The target is a surface antigen-like protein from the marine alga *Emiliania huxleyi*, and the chain used here may be only one domain of it. Its sequence repeats a leucine-rich motif several times over.

Target sequence: VPDGVIALEGNAFRDCSALTAVTLPDSLTKIGGSAFSGCSALTAVTLPDSLTKIGGGAFCGLTTVTLPDSLTSIGDQAFDGCDSLTAVTLPGSLTSIGRCAFYCCSALTAVTLPDSL

The binder is a minibinder of 82 residues.

Starting binder sequence: MRFVLLAFVGELEIERFDAKTKEEAIKEADRLADEIIRRYYIGNFEKEIPENKKPGNIVAKFRYRDEDGRPLANFFLIRIEN

The predicted pose of the binder on its target:
């Protein structure tokens, strides 16, 4: 993704099932709905520190994720289907988490809450 | 023991409670999850309690679907260490 991009549009990489890695620019503040839906080979992504919003249905294949401290919003089903994701730490900045955000995270064994919650 | 029920119901609902055992905590969380879902959904639903045998702070998971199988909500019961 080019430097200077501030938002990924909805469906930006939808169904890119061969995508194994992506570099997100430090300018990025939003990942649009379903941006990586169907990216079943994308098991990890580095989320930039500027990111404030993850749209609904954004990811499906992650085995790890680090949510940046700037993140305020996670959309509906944002991590639904990440069935190999084992742990997540919710950042203290979150004000909104959508319905079913971790619905089929069947391997998830640990959720760490921030002190603010 | 201290527990938190996390509810992903369109906003994050958090219910904190104490129980003497994990089994008692799961029973209470099961009851609370049904109460919470009714604040957000009045139709018929299907409830699923996936198996949770791996180590970690998640003690139980609850998933709710509507009659058409569409996801309605999910819940995690977690144990908090002092």
């Amino acid at each position: 993704v080019p430097d200077g991009v501030i938002a990924l549009e909805g469906n930006a990489f939808r169904d890119c099932s061969a995508l194994t890695a992506v570099t997100l620019p430090d300018s990025l503040t939003k990942i649009g709905g379903s941006a990586f839906s169907g990216c079943s080979a994308l098991t990890a992504v580095t989320l930039p520190d500027s990111l404030t919003k993850i749209g609904g249905g954004a990811f499906c294949g992650l085995t790890t994720v680090t949510l940046p401290d700037s993140l305020t919003s996670i959309g509906d089903q944002a991590f639904d289907g990440c069935d190999s994701l084992t742990a997540v730490t919710l950042p203290g900045s979150l004000t909104s988490i959508g319905r079913c955000a971790f619905y089929c995270c069947s391997a998830l064994t640990a959720v760490t809450l921030p002190d603010s919650l | 023991m201290r527990f938190v029920l996390l509810a992903f119901v369109g906003e994050l609902e958090i219910e904190r409670f104490d129980a003497k055992t994990k089994e008692e905590a799961i029973k209470e969380a099961d009851r609370l999850a049904d109460e919470i879902i009714r604040r957000y959904y009045i139709g018929n639903f299907e409830k699923e309690i996936p198996e949770n045998k791996k180590p970690g702070n998640i003690v139980a998971k609850f998933r709710y679907r509507d009659e058409d199988g569409r996801p309605l909500a999910n819940f995690f019961l977690i144990r908090i260490e002092n």

The site lies towards the end of the target chain, between L90 and L117. It is mostly loop, with one short strand at A110 and V111. Its surface is largely nonpolar (L90, I97, F102, L108, V111, L113, L117), with the ring of Y103, the positive charge of R99 and many exposed backbone groups among these residues. In the starting design, binder residues V4, L6, F8, L12 and I14 cover the leucines and I97, while I58, F76 and I78 sit around L108 and V111. Polar binder residues reach the backbone: R16 at L117, N57 at V111, K61 at C105, S106 and L108, and N74 at F102. All structures and all effects described here are computed, the effects being scored from the predicted interface; none is measured. Each variant is compared with the reference, the best design so far, which at the outset is the starting design.

The first variant carries the mutations F8H, R16I, L72M and A73S. It is much less likely to bind, by the model, and the reference stays as it is. In the reference, F8 on strand 1 lies against target I97 and F102 and pairs backbone to backbone with C100, while the side chain of R16 hydrogen-bonds to the backbone of L117. L72 and A73 on strand 5 only graze the R99–Y103 loop. The variant has no reliable predicted pose, so its new contacts cannot be read. Histidine is more polar than phenylalanine, which probably suits the nonpolar I97 and F102 less well, but the four mutations are not separated.

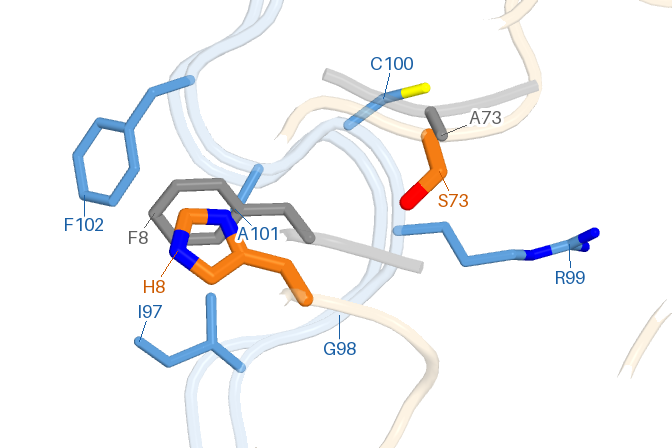
F8H and A73S near target residues I97 to F102, with the old side chains in gray, the new ones in orange and the target's residues in blue. Here and below, any dashes link polar atoms that lie close in one sampled model; the text goes by what most predictions agree on, which may be fewer bonds.

The second variant combines F8L with I58Q. The predicted effect is strongly negative, and neither mutation is kept. I58, in a binder loop, touches L108, T109, A110 and V111 and pairs through its backbone with T109. Here too the model gives no dependable pose. Leucine lacks the aromatic ring of F8, and glutamine puts a polar group among nonpolar neighbors; either change could be responsible, or both.

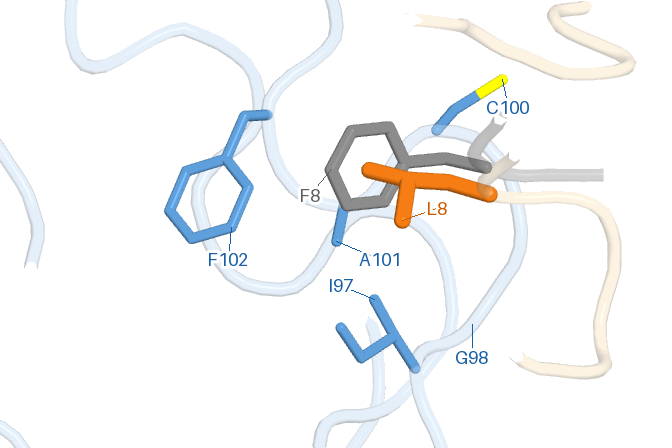
F8L near target residues I97, G98, C100, A101 and F102.

The next variant has a single mutation, R79L, on strand 5. By the model it is more likely to bind, and L79 is carried forward in the new reference. Neither the arginine nor the leucine has a steady contact with the target, so the contacts do not explain the gain.

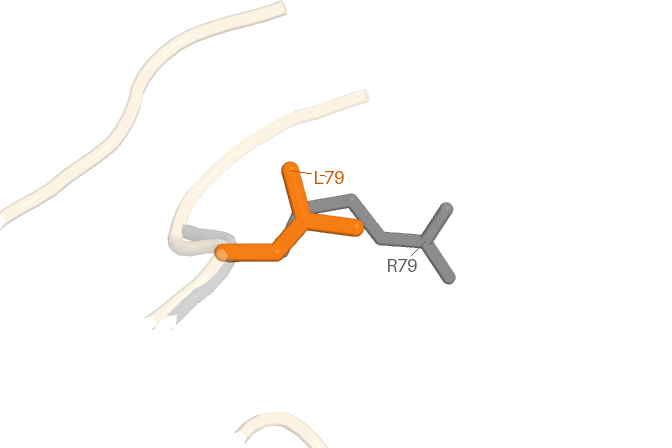
R79L on strand 5 of the binder, with no target residue close enough to be drawn.

N52E, in a loop, is tested alone. The predicted chance of binding is essentially unchanged, and N52 remains in the reference. The asparagine makes no steady contact, whereas the glutamate lightly touches target L108 and T109. So slight a contact appears to add little.

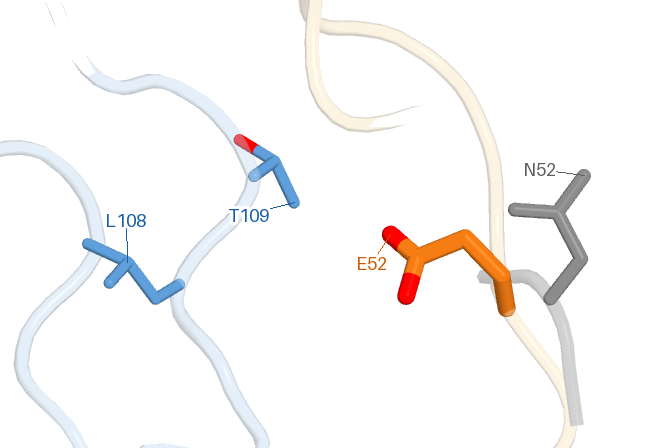
N52E near target residues L108 and T109.

R16F and N57T come together in the following variant. It is less likely to bind, by the model, and the reference is retained. F16 loses the hydrogen bond that the R16 side chain makes to the backbone of L117. T57 keeps the backbone pairing with T109 but loses both the side-chain hydrogen bond to the backbone of V111 and the contact with A110. Elsewhere, V4 comes away from L113. The loss of two polar side-chain contacts is a likely reason, though the share of each mutation is unknown.

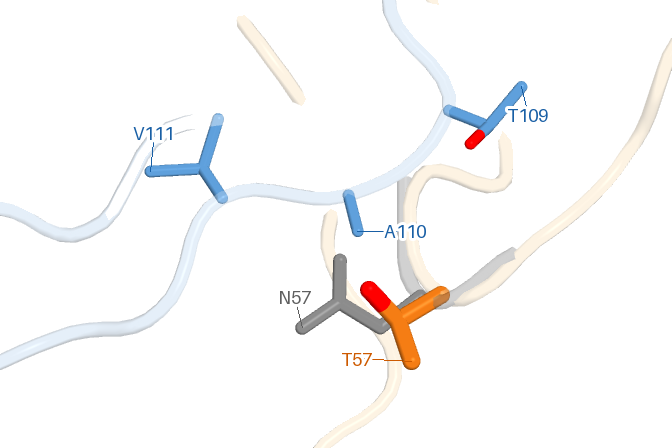
N57T near target residues T109, A110 and V111.

Four mutations enter at once in the next variant: R63Y, R65E, L72F and I78L. The predicted effect is positive, and all four join R79L in the reference. Y63 still lies against target Y103, and L78 still covers V111. E65 only grazes Y103, where R65 had packed and hydrogen-bonded, and F72 touches R99 and C100 as lightly as L72 did. The P55 backbone gains a hydrogen bond to T109, while N57 leaves A110, P71 leaves C100 and N74 loses its bond to the backbone of F102. Removing two positive charges from a binder that faces R99 may help, but the gain belongs to the set.

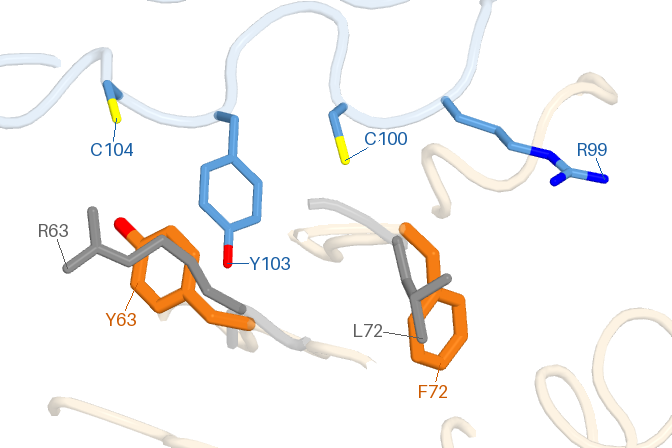
R63Y and L72F near target residues R99, C100, Y103 and C104.

V4S, L12N, N57Y and L78Y make up the next variant. It is much less likely to bind, by the model, and none of the four is adopted. In the reference, V4 packs against L113, L12 against T95 and I97, and L78 against V111, while N57 bonds to T109 and V111. The variant's own pose is too uncertain to interpret. Serine and asparagine are polar replacements for side chains that cover nonpolar residues, a plausible cause among several.

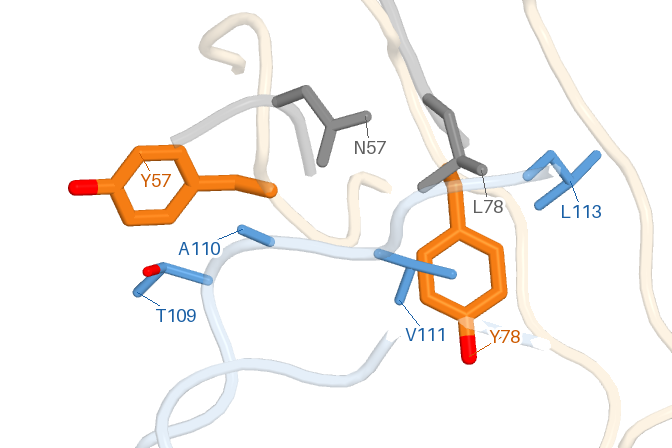
N57Y and L78Y near target residues T109, A110, V111 and L113, with the variant laid onto the earlier design's pose.

The following variant pairs P50V, on strand 3, with K54R, in a loop. By the model it is more likely to bind, so V50 and R54 enter the reference. Residue 50 has no steady contact before or after. Residue 54 packs against T109 in both forms; arginine keeps the positive charge of lysine and is somewhat larger, which may favor this contact. The two mutations are not tested apart.

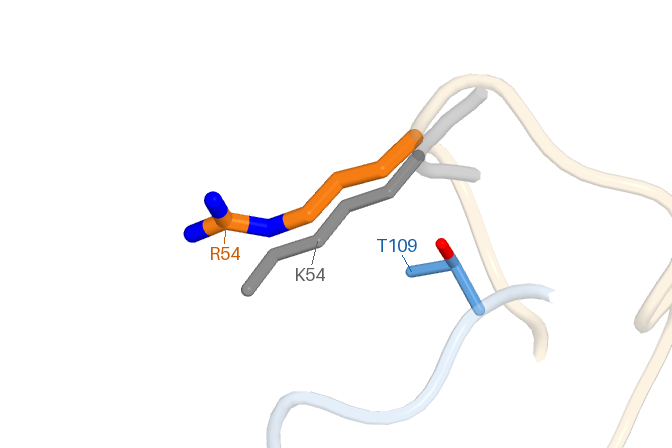
K54R near target residue T109.

K22Y changes one residue on helix 1. The predicted effect is negligible, and K22 stays. Neither side chain has a steady contact with the target, which fits the lack of response.

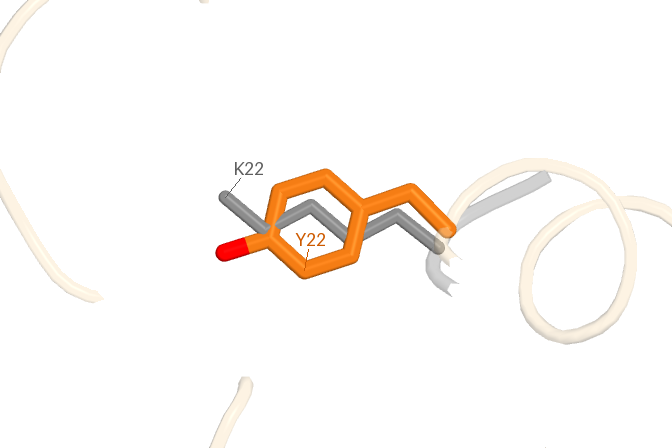
K22Y on helix 1 of the binder, with no target residue close enough to be drawn.

P55T and A73I are introduced together next. The predicted effect is strongly negative, and both are dropped. In the reference, the P55 backbone hydrogen-bonds to T109, and the small A73 grazes C100 and Y103. No trustworthy pose is available for the variant. Isoleucine is much bulkier than alanine and may crowd this spot, though P55T cannot be excluded as the cause.

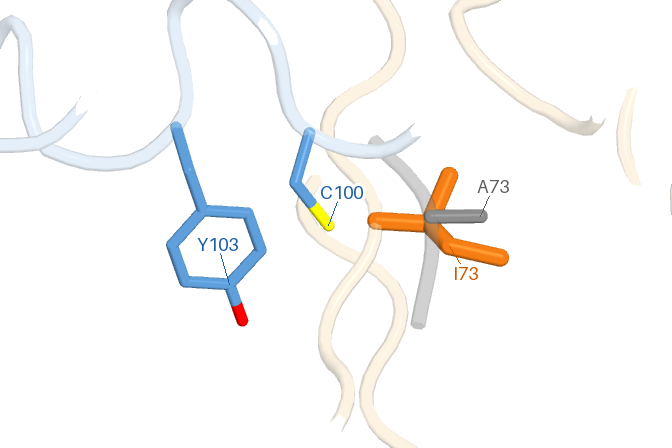
A73I near target residues C100 and Y103, with the variant laid onto the earlier design's pose.

T21S, in a loop, is a single mutation. By the model, the variant is about as likely to bind as the reference, which does not change. The two side chains are similar in size and polarity, and neither steadily contacts the target.

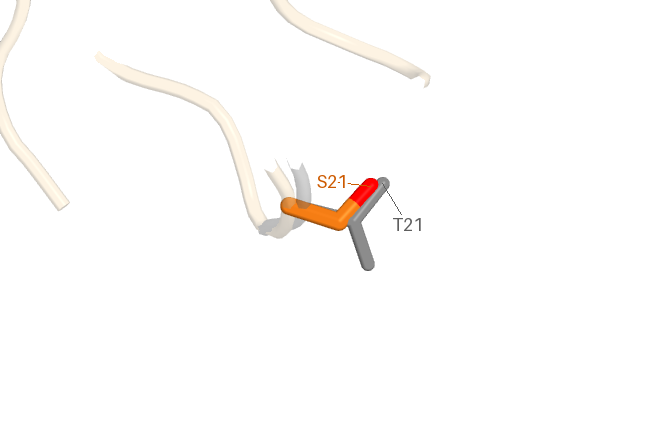
T21S in a binder loop, with no target residue close enough to be drawn.

E11I and N57Q form the next variant. It is much less likely to bind, by the model, and the reference stands. I11 grazes I97 just as E11 does. Q57 keeps the side-chain hydrogen bond to the backbone of V111 but loses the backbone pairing with T109. P55 also loses its bond to T109 and L12 its contact with T95, while L6 gains one with L113. Glutamine carries the same amide as asparagine on a longer side chain, so its extra length may disturb this loop, although E11I is also present.

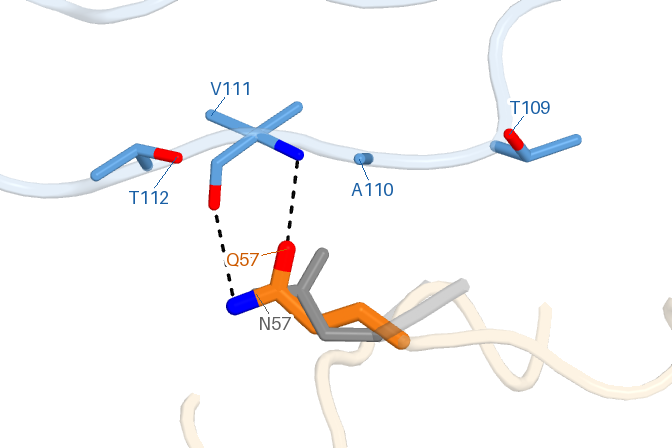
N57Q near target residues T109, A110, V111 and T112.

E35K reverses a charge on helix 1. The predicted chance of binding stays about the same, and E35 is kept. Neither residue has a steady contact with the target, so even a change of charge has little to act on.

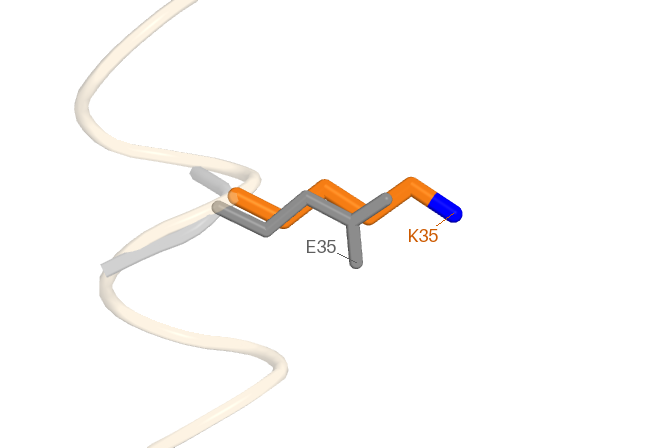
E35K on helix 1 of the binder, with no target residue close enough to be drawn.

The next variant brings together F8Y, L12A, P71Y and F76R. The predicted effect is strongly negative, and all four are set aside. In the reference, F8 covers I97 and F102, L12 covers T95 and I97, P71 lies against Y103, and F76 packs against F102, L108 and V111. The model offers no pose firm enough to show what replaces these contacts. A charged arginine in place of F76, among nonpolar target residues, is a likely contributor, but not an isolated one.

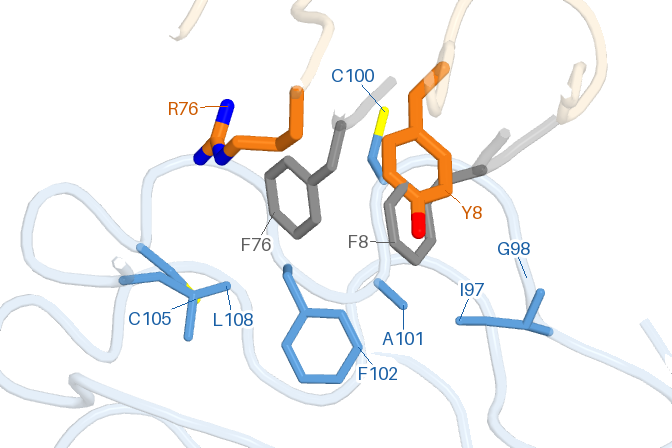
F8Y and F76R near target residues I97, G98, C100, A101, F102, C105 and L108.

I14S, on strand 2, is joined by A73L, on strand 5. This variant is less likely to bind, by the model, and the reference remains. S14 loses the contact with L117, while L73 now packs against R99. L6 reaches L113, L12 trades T95 for L117, and the G10 backbone bonds to S96, but the backbone pairing of F8 with C100 is lost. Serine is too small and polar to replace isoleucine against a leucine, which may account for part of the drop.

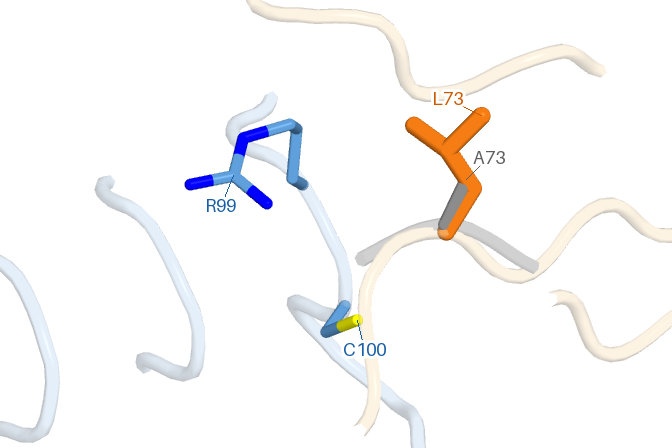
A73L near target residues R99 and C100.

A73R tests position 73 alone. The variant is much less likely to bind, by the model, and A73 is retained. Yet R73 gains contacts: a salt bridge with target D80 and packing against Y103. L6 adds L113, F76 adds Y103, and N74 moves from Y103 to R99, while L12 loses T95 and P71 loses Y103. The contacts alone do not explain so large a drop; a long, charged side chain may simply be too big for this place.

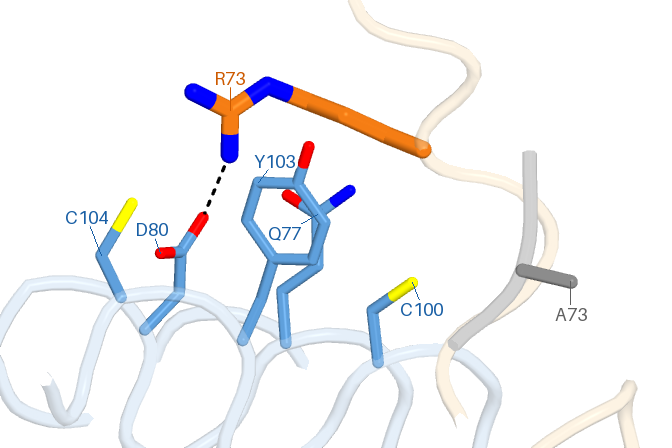
A73R near target residues Q77, D80, C100, Y103 and C104, with the old binder laid onto the new pose.

P55K is also a single mutation. It leaves the predicted chance of binding much as it was, and P55 stays. The hydrogen bond to T109 comes from the backbone of residue 55 and survives the change, while F8 gains a contact with A101. Because the side chain is not what makes the bond, a change here can plausibly be tolerated.

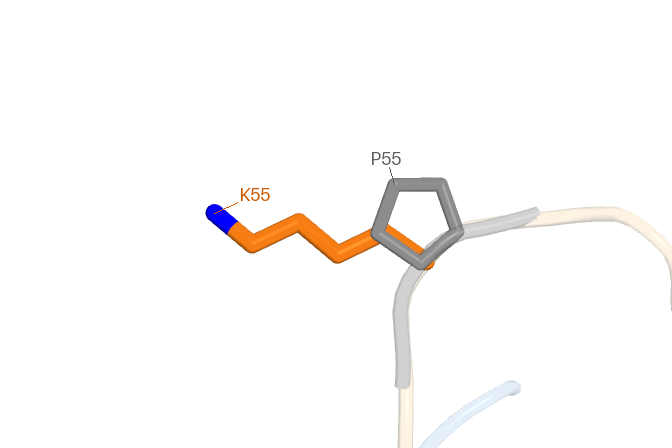
P55K in a binder loop, with no target residue close enough to be drawn.

L6A, L12Y, N74D and F76Q appear together in the next variant. The predicted effect is strongly negative, and the reference is unchanged. A6 gives up the contact with L90 and only grazes L113. Y12 keeps I97 and adds P114 and L117, but loses T95. D74 exchanges Y103 for C100, including a hydrogen bond to its backbone, and Q76 merely touches F102. F8 also loses its pairing with C100, and K61 its bond to S106. The smaller A6 and the polar Q76 cover less nonpolar surface, a probable reason for the drop, though the four are not separated.

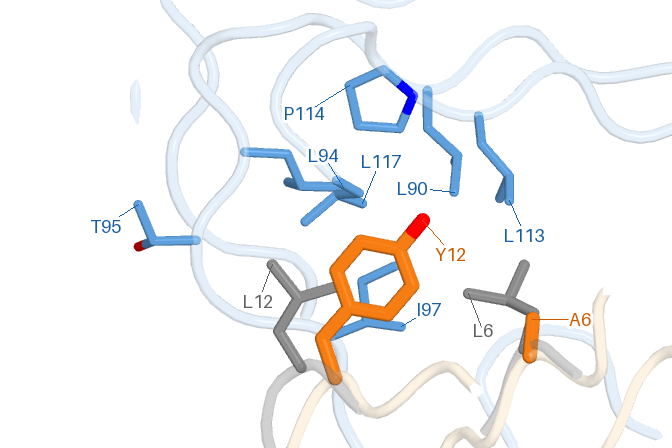
L12Y and L6A near target residues L90, L94, T95, I97, L113, P114 and L117.

The best design overall is therefore the reference that carries R79L, R63Y, R65E, L72F, I78L, P50V and K54R. By the model it is much more likely to bind than the starting design, and its interface is predicted with confidence.

Final binder sequence: MRFVLLAFVGELEIERFDAKTKEEAIKEADRLADEIIRRYYIGNFEKEIVENKRPGNIVAKFYYEDEDGRPFANFFLLLIEN

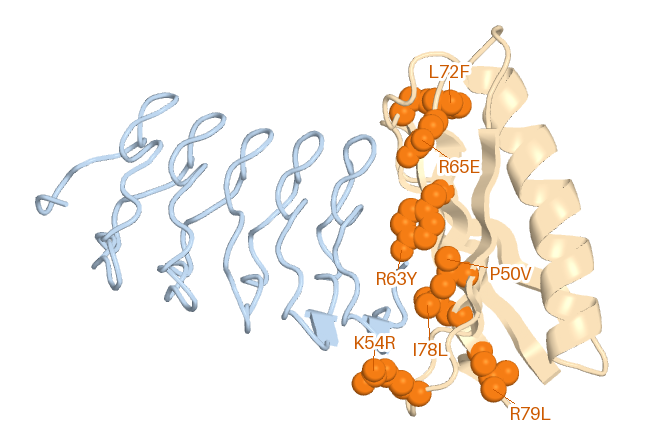
The whole final complex, with the target in pale blue, the binder in pale orange and the side chains that differ from the start as orange spheres.

What this target wants from a binder, as far as the predictions show, is a nonpolar face framed by a few well-placed polar contacts. Position 8 favors phenylalanine against I97 and F102: histidine, leucine and tyrosine all come with large predicted losses, though always beside other mutations. Positions 4, 6, 12, 14, 58, 76 and 78 favor nonpolar side chains of fair size against the target's leucines, I97, F102 and V111; again, the evidence comes from combined mutations. At position 57, asparagine is favored for bonding to T109 and V111, since threonine, tyrosine and glutamine all appear in weaker variants. R16 is best kept for its bond to the backbone of L117.

Position 73 seems to need a small residue, and arginine there is harmful even alone. Around Y103 and R99, the set with Y63, E65 and F72 is favored over the original one, which hints that less positive charge helps. Position 55 accepts lysine, and positions 21, 22, 35 and 52 respond little to the single changes tried. R79L shows that a residue without steady target contact can still matter. The predictions advise against polar or charged groups in the nonpolar patch and against bulk at position 73, and they warn that new contacts do not by themselves make a better binder.